User: The target is a DUF4440 domain-containing protein from Gammaproteobacteria. What site does the starting minibinder cover?

Target sequence: MKISSNLSLMRKEWCNAFYTLNIEQLDYLEADWFFSTNGIKFMYKKNQLHKLSVLRGQDASAFSQHKRTESNVEVRELGNLAAVSGVAFIVTPQGSKQINFVESWIKINDSWKLQFQSFEGEG

Starting binder: MRPFTPLERAFFRASRRIADYAQNGGSPEELDDIASDIREAFPDNKFYYTAFLLYLYGIRKYRQ

Structure prediction before any mutation:
């Protein structure tokens, strides 16, 4: 019996993996073609995981004091595709930041994978 | 759950096509067709329009 994954749970797992520099979990949760962008820079999966792997080697707790909360989150699902949008608030020891985001997920073999993130905010 | 708007339906249609292209490859004409669909779908939602064009551009570079 195959257990279907829940998009809300997978979104939380991705965020947890990112802020704990869990490279292996990020690799699992991201589609092979995953990338993120703020409209100026593009960060593809391979480059993201490499950069985070280097960071983990330097300071595995680099993001441990970052807190992310979300508001106005809207989730729309159609078959094996989902779109998520909302506002993220990221609080660090140095201050806080508000970001508008859109992300796209695709279910592959009954498992949700993040395929795209776009941010709008301070740029 | 509220009904999908035409914009949301176009977003999902384009997202499926982009994912298929990313996974399997395709021709430059396919990307042009997808871009045309995006242009038609997002005339008044600047944030989704920009995000989706960036998605298409990023996938074009991924397959190069």
């Amino acid at each position: 019996m195959k257990i279907s994954s829940n998009l809300s749970l997978m979104r939380k797992e991705w965020c947890n993996a990112f802020y704990t520099l869990n490279i292996e979990q990020l690799d699992y949760l991201e589609a092979d073609w995953f990338f993120s962008t703020n409209g100026i820079k593009f960060m593809y999966k391979k480059n993201q995981l490499h950069k985070l792997s280097v960071l983990r080697g330097q300071d595995a707790s680099a993001f441990s004091q970052h807190k992310r909360t979300e508001s106005n989150v809207e989730v729309r699902e159609l078959g094996n595709l989902a779109a998520v949008s909302g506002v993220a608030f990221i609080v660090t020891p140095q201050g806080s930041k508000q970001i508008n985001f859109v992300e796209s997920w695709i279910k592959i073999n009954d498992s949700w994978k993040l395929q795209f993130q776009s941010f709008e905010g301070e740029g | 759950m509220r009904p999908f708007t035409p914009l949301e339906r176009a977003f999902f249609r384009a997202s499926r096509r982009i994912a298929d292209y990313a996974q399997n490859g395709g021709s430059p004409e396919e990307l042009d067709d997808i871009a045309s669909d995006i242009r038609e779908a997002f005339p008044d939602n600047k944030f989704y329009y920009t995000a989706f064009l960036l998605y298409l551009y990023g996938i074009r570079k991924y397959r190069q």

Model: The site is mostly a face of beta strands, where the target's hydrophobic Phe35, Phe42, Leu78, Leu81, Val102 and Phe116 lie among polar residues such as Arg76, Ser104 and Gln115. A target loop adds Asp32 and Trp33. The 64-residue binder meets this surface with its opening loop and its first and third helices. All structures and binding effects here are computed, and confirming them would take experiments.

User: What happens if the binder changes phenylalanine 4 to alanine, phenylalanine 12 to valine and tyrosine 62 to methionine?

Model: This candidate scores below the starting design, which stays as the parent, the best design so far. Originally, Phe4 rests on the target's Arg76 and Leu78, Phe12 on the strands around Leu78 and Ala83, and Tyr62 on Asp32 and Trp33. With those rings gone, the binder cannot be placed reliably, and no single substitution can be blamed.

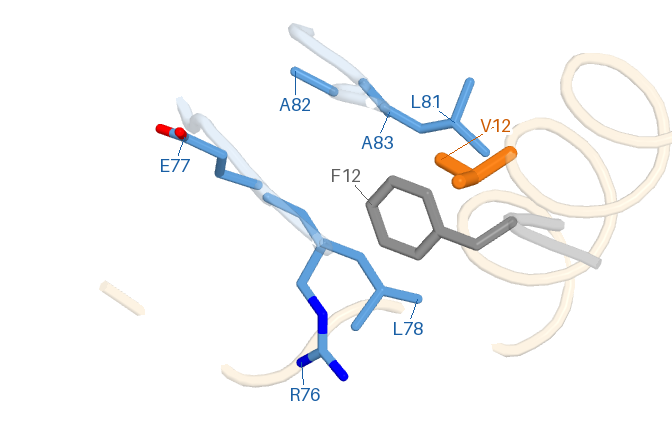
Phenylalanine 12 to valine, with the old side chain gray, the new one orange, and target residues including Arg76, Leu78 and Leu81 blue. Throughout, dashed lines are the polar contacts of just the one model drawn; a bond that most other predictions lack is treated as absent in the text.

User: What about glycine 58 to serine, in the third helix?

Model: It is predicted to bind far better and becomes the parent. Gly58 makes a backbone hydrogen bond to the target's Tyr44, whereas Ser58 has no consistent partner. Elsewhere, the binder's Phe11 gains packing against target Val102 and Ser104, and its Ser15 hydrogen bonds to Ser104, while its Phe47 and Tyr48 lose some contacts. Serine may steady the helix or adjust its seating, so the benefit looks indirect.

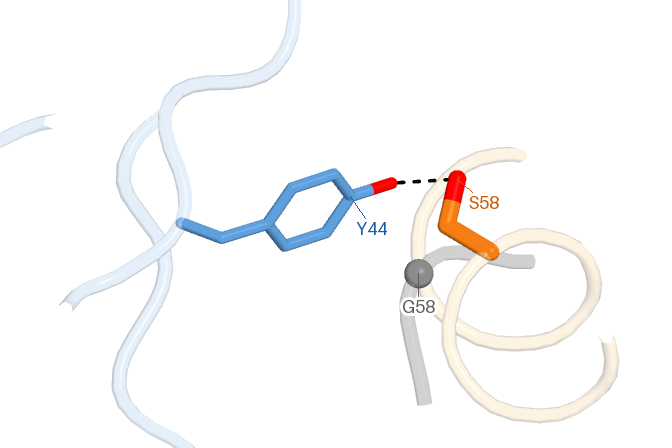
Glycine 58 to serine beside target Tyr44, with the old binder laid onto the new pose.

User: How does leucine 7 to glutamate fare?

Model: The substitution is predicted to be neutral and is not kept. Neither side chain at this first-helix position engages the target consistently, which probably explains why the added charge matters little.

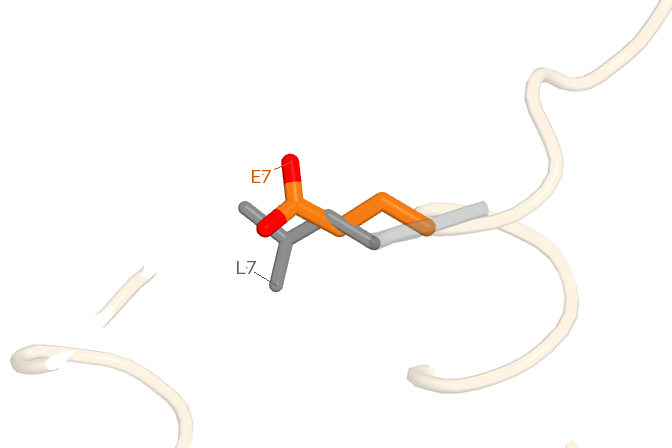
Leucine 7 to glutamate, with no target residue near enough to draw.

User: And serine 15 to glutamine, in the same helix?

Model: That scores far below the parent. Gln15 keeps the hydrogen bond to the target's Ser104 and adds packing against it, so the contacts do not explain the drop. The longer side chain may be hard to accommodate.

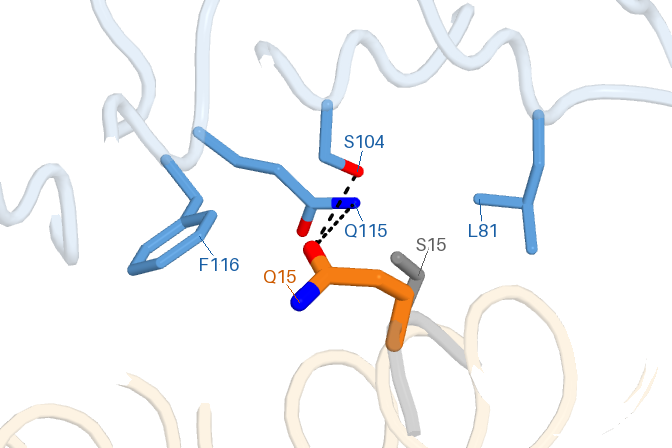
Serine 15 to glutamine among target Leu81, Ser104, Gln115 and Phe116.

User: What does phenylalanine 11 to tryptophan do?

Model: It is predicted to bind worse. From the first helix, Phe11 lies against the target's Ala83, Val102 and Ser104. Trp11 retains these and reaches target Glu103 and Phe116 too. The larger ring may fit less comfortably despite touching more surface.

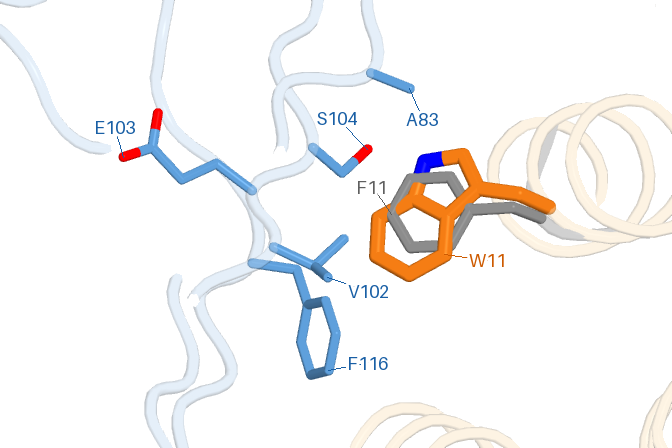
Phenylalanine 11 to tryptophan against target Ala83, Val102, Glu103, Ser104 and Phe116.

User: In the opening loop, what about arginine 2 to glutamine?

Model: This is predicted to be deleterious. Arg2 forms a salt bridge with the target's Glu74 and lies along its Arg76, despite their like charges. Gln2 keeps only the backbone hydrogen bond to Arg76, suggesting that the salt bridge and packing outweigh the repulsion.

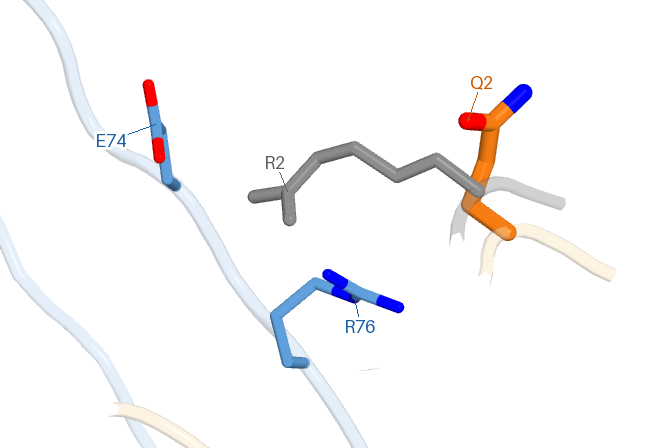
Arginine 2 to glutamine near target Glu74 and Arg76.

User: How about leucine 54 to glycine, in the third helix?

Model: The candidate scores far above the parent and replaces it. Leu54 leans on the target's Phe42, while Gly54 only grazes Phe42 and Phe35. Around it, the binder's Thr50 now meets Phe42, and its Ser58 and Tyr62 hydrogen bond to the target's Trp33 backbone and Asp32, respectively, although its Ser15 loses the bond to Ser104. Removing bulk plausibly lets the helix settle closer, outweighing glycine's usual cost to helix stability.

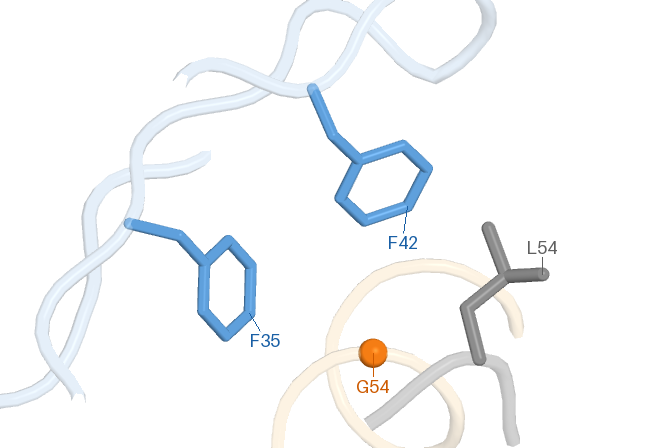
Leucine 54 to glycine by target Phe35 and Phe42, with the old binder laid onto the new pose.

User: What follows from phenylalanine 12 to leucine?

Model: Predicted binding is far worse. Leu12 still reaches from the first helix to the target's Leu78, Leu81, Ala82 and Ala83, but gives up Arg76 and Glu77. The binder's Tyr62 also loses its hydrogen bond. A broad, flat ring seems to span this patch better than a branched chain.

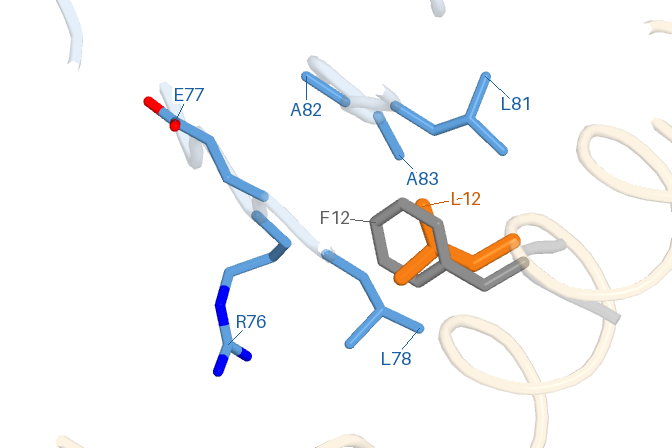
Phenylalanine 12 to leucine against target Arg76 to Leu78 and Leu81 to Ala83.

User: Suppose phenylalanine 12 to isoleucine comes with arginine 16 to lysine and tyrosine 55 to phenylalanine?

Model: Together they score far below the parent, with no dependable binding arrangement. In the parent, Arg16 hydrogen bonds to the target's Asn80 and touches Leu81, while Tyr55 hydrogen bonds to target Gln115. Losing the Phe12 ring is a reasonable suspect given the leucine result, but the effects are not separated.

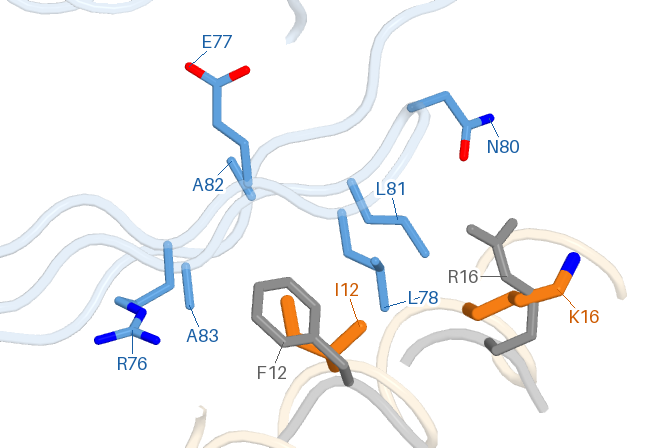
Phenylalanine 12 to isoleucine and arginine 16 to lysine near target Arg76, Leu78, Asn80 and Leu81.

User: What about tyrosine 48 to isoleucine, in the third helix?

Model: It is predicted to be strongly deleterious. Both side chains touch the target's Val102, but the binder's Phe52 loses contact with target Phe116, and its Tyr62 loses the bond to Asp32. The cost may come from a disturbance along the helix.

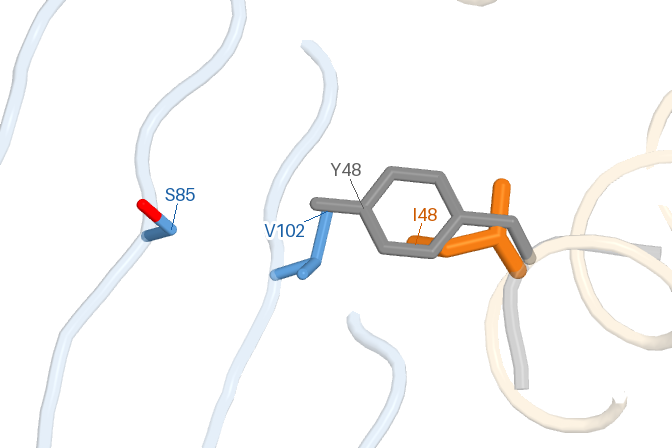
Tyrosine 48 to isoleucine beside target Ser85 and Val102.

User: And phenylalanine 11 to asparagine, threonine 50 to serine and serine 58 to tyrosine together?

Model: This candidate is predicted to bind far worse. Asn11 keeps the target's Ala83 and bonds to its Glu103 backbone, but leaves Val102 and Ser104. Ser50 lets go of target Gly39 and Phe42, and Tyr58 trades target Trp33 and Phe35 for Tyr44. The whole binder shifts and its Phe47 loses packing, so the cause cannot be narrowed to one substitution.

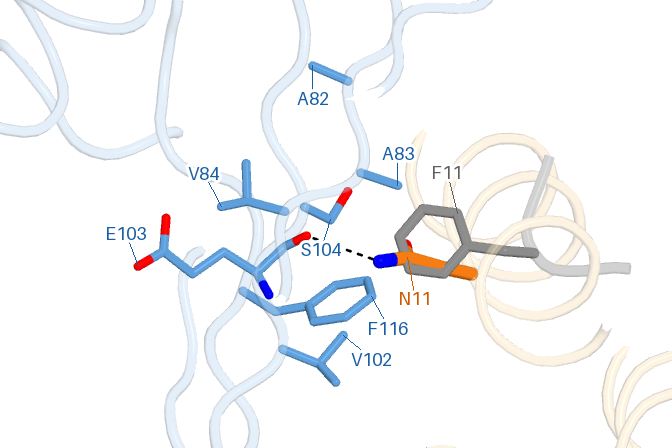
Phenylalanine 11 to asparagine among target residues including Ala83, Val102, Glu103 and Ser104.

User: How do isoleucine 18 to leucine, tyrosine 49 to arginine and tyrosine 55 to phenylalanine fare as a set?

Model: The set is predicted to be beneficial, and all three enter the parent. Phe55 lacks tyrosine's hydrogen bond to the target's Gln115 but still nestles against Trp33, Phe35, Gln115 and Phe116. Binder positions 18 and 49, in the first and third helices, have no lasting target contact before or after. The binder's Glu8 and Ala22 gain packing on target Arg76 and Trp33, respectively. Which substitution supplies the benefit is unresolved.

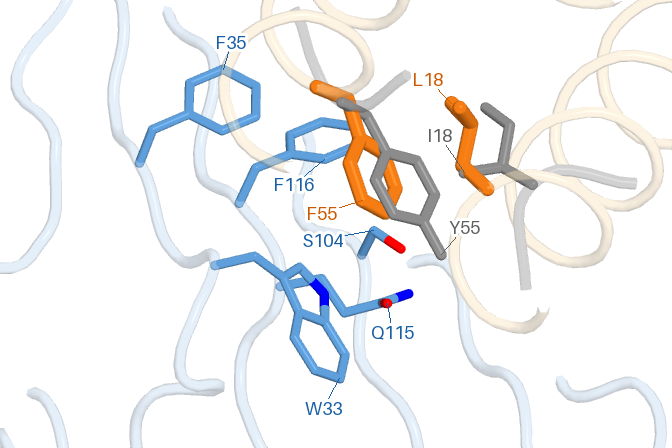
Tyrosine 55 to phenylalanine and isoleucine 18 to leucine with target Trp33, Phe35, Ser104, Gln115 and Phe116.

User: What does alanine 19 to lysine do in the first helix?

Model: It scores far below the parent. Ala19 just brushes the target's Ile106 and Gln115, whereas Lys19 presses against Ile106. A long, charged side chain probably suits this close, partly hydrophobic spot poorly.

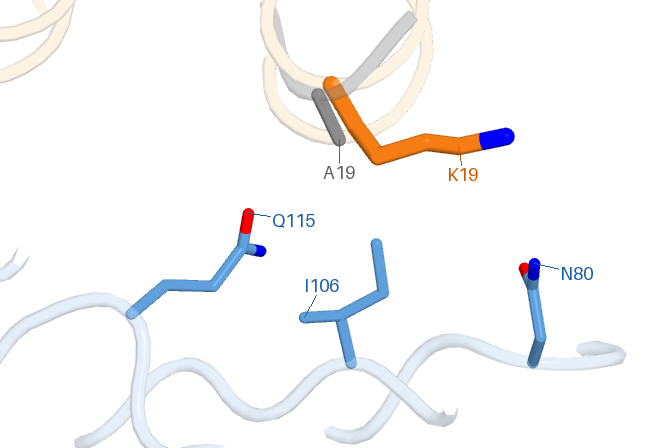
Alanine 19 to lysine near target Asn80, Ile106 and Gln115.

User: And serine 15 to threonine?

Model: The candidate scores about level with the parent, so serine stays. Ser15 now only skims the target's Leu81 and Ser104. Thr15 makes fuller contact with Leu81, but the binder's Glu8 and Ala51 lose packing on target Arg76 and Phe116, perhaps cancelling the gain.

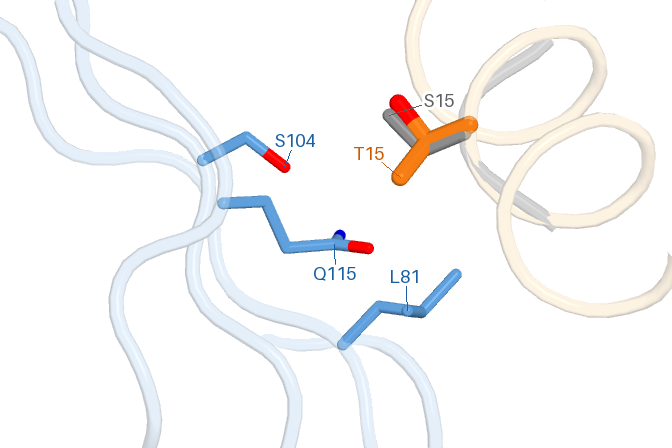
Serine 15 to threonine beside target Leu81, Ser104 and Gln115.

User: What about alanine 19 to leucine?

Model: It is predicted to bind worse. Leu19 reaches the target's Leu81 and Ile106, but the binder loses Ala22's contact with Trp33, Phe55's with Gln115 and Tyr62's bond to Asp32. Taken with lysine, this suggests that bulk here props the binder away even when it is hydrophobic.

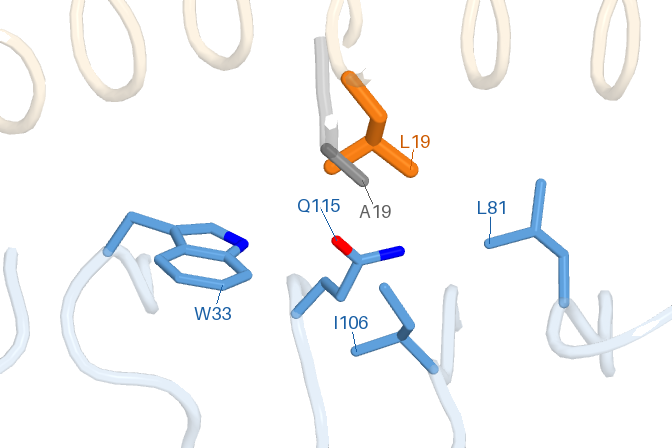
Alanine 19 to leucine among target Trp33, Leu81, Ile106 and Gln115.

User: What happens with arginine 2 to tryptophan, phenylalanine 12 to histidine and alanine 51 to phenylalanine?

Model: The combination scores far below the parent, and its placement on the target is uncertain. It removes the salt bridge to target Glu74, makes the ring at binder position 12 more polar, and adds bulk where Ala51 already meets target Phe116. Any of these could contribute.

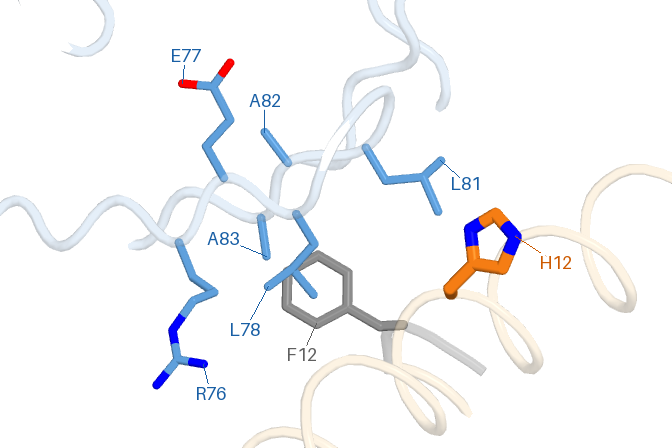
Phenylalanine 12 to histidine by target residues including Arg76, Leu78 and Ala83.

User: How does phenylalanine 11 to arginine fare?

Model: The substitution is predicted to be strongly deleterious. The parent's Phe11 covers the target's Ala83, Val102, Ser104 and Phe116, while the arginine candidate yields no trustworthy pose. Burying a charge on this largely nonpolar patch is the likely difficulty.

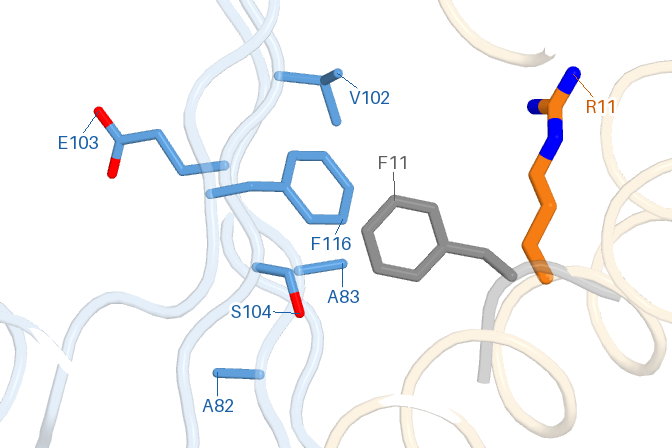
Phenylalanine 11 to arginine near target Ala83, Val102, Ser104 and Phe116, with the candidate laid onto the parent's pose.

User: And phenylalanine 4 to proline, in the opening loop?

Model: That scores below the parent. Phe4 lies over the target's Arg76 and Leu78, and Pro4 holds on to neither. Any stiffening of the loop apparently fails to repay the lost packing.

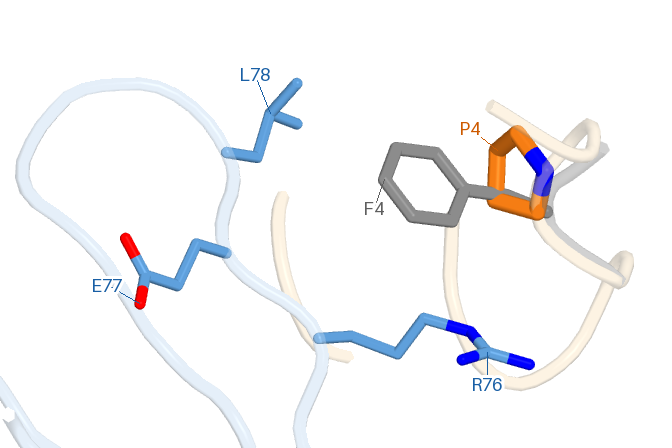
Phenylalanine 4 to proline beside target Arg76, Glu77 and Leu78.

User: What does tyrosine 48 to isoleucine do on the current parent?

Model: Here it is predicted to be neutral, and the parent is unchanged. Ile48 loses tyrosine's contact with the target's Val102, while the binder's Ser15 gains hydrogen bonds to target Ser104 and Gln115, possibly compensating. The same substitution scores far below the earlier parent, so its effect appears to depend on the changes at positions 18, 49 and 55.

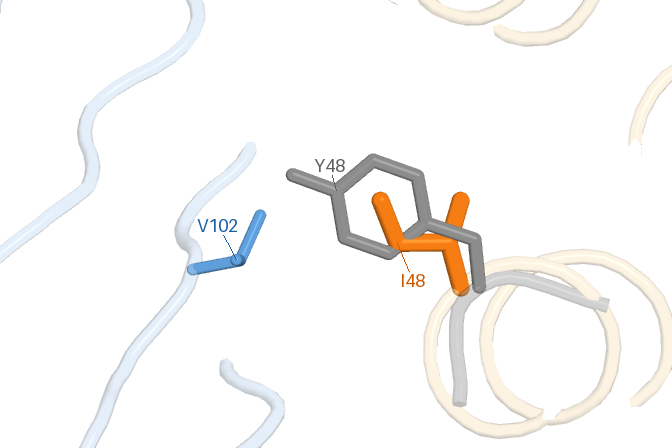
Tyrosine 48 to isoleucine next to target Val102.

User: Which design is best overall?

Model: The best is predicted to bind far better than the start. It carries glycine 58 to serine, leucine 54 to glycine, isoleucine 18 to leucine, tyrosine 49 to arginine and tyrosine 55 to phenylalanine, and its interface is modelled with confidence.

Final binder: MRPFTPLERAFFRASRRLADYAQNGGSPEELDDIASDIREAFPDNKFYRTAFLGFLYSIRKYRQ

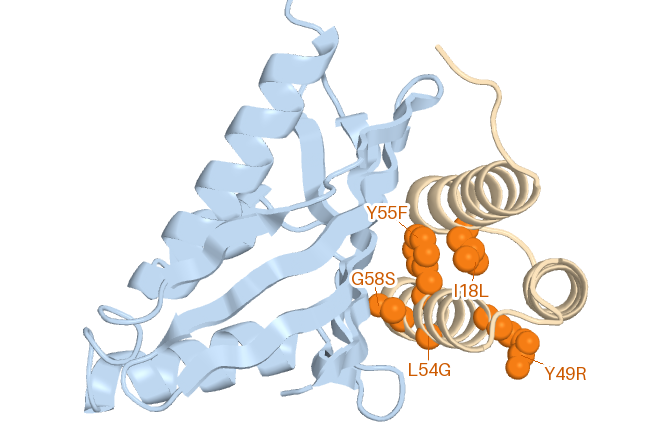
The final complex, with the target pale blue, the binder pale orange and side chains that differ from the start as orange spheres.

User: What does this target want from a binder?

Model: The predictions favor phenylalanines at binder positions 11 and 12, covering the target's strands around Val102, Ala83 and Leu78. Every candidate replacing either scores lower. In the opening loop, they favor Phe4 over target Arg76 and Leu78, and Arg2 paired with target Glu74.

Along the third helix, they favor glycine at 54, facing target Phe35 and Phe42, and serine at 58, which in the final design bonds to the target's Trp33 backbone. The binder's aromatic Phe47, Phe55 and Tyr62 extend the interface across target Val102, Phe116, Trp33 and Asp32, and the best design does without a hydroxyl at 55.

The predictions also favor keeping binder positions 15 and 19 small, with serine or threonine at 15 and alanine at 19. They argue against charge or extra bulk at 11, against losing the ring at 12, and against assuming that a substitution at 48 behaves alike in every parent.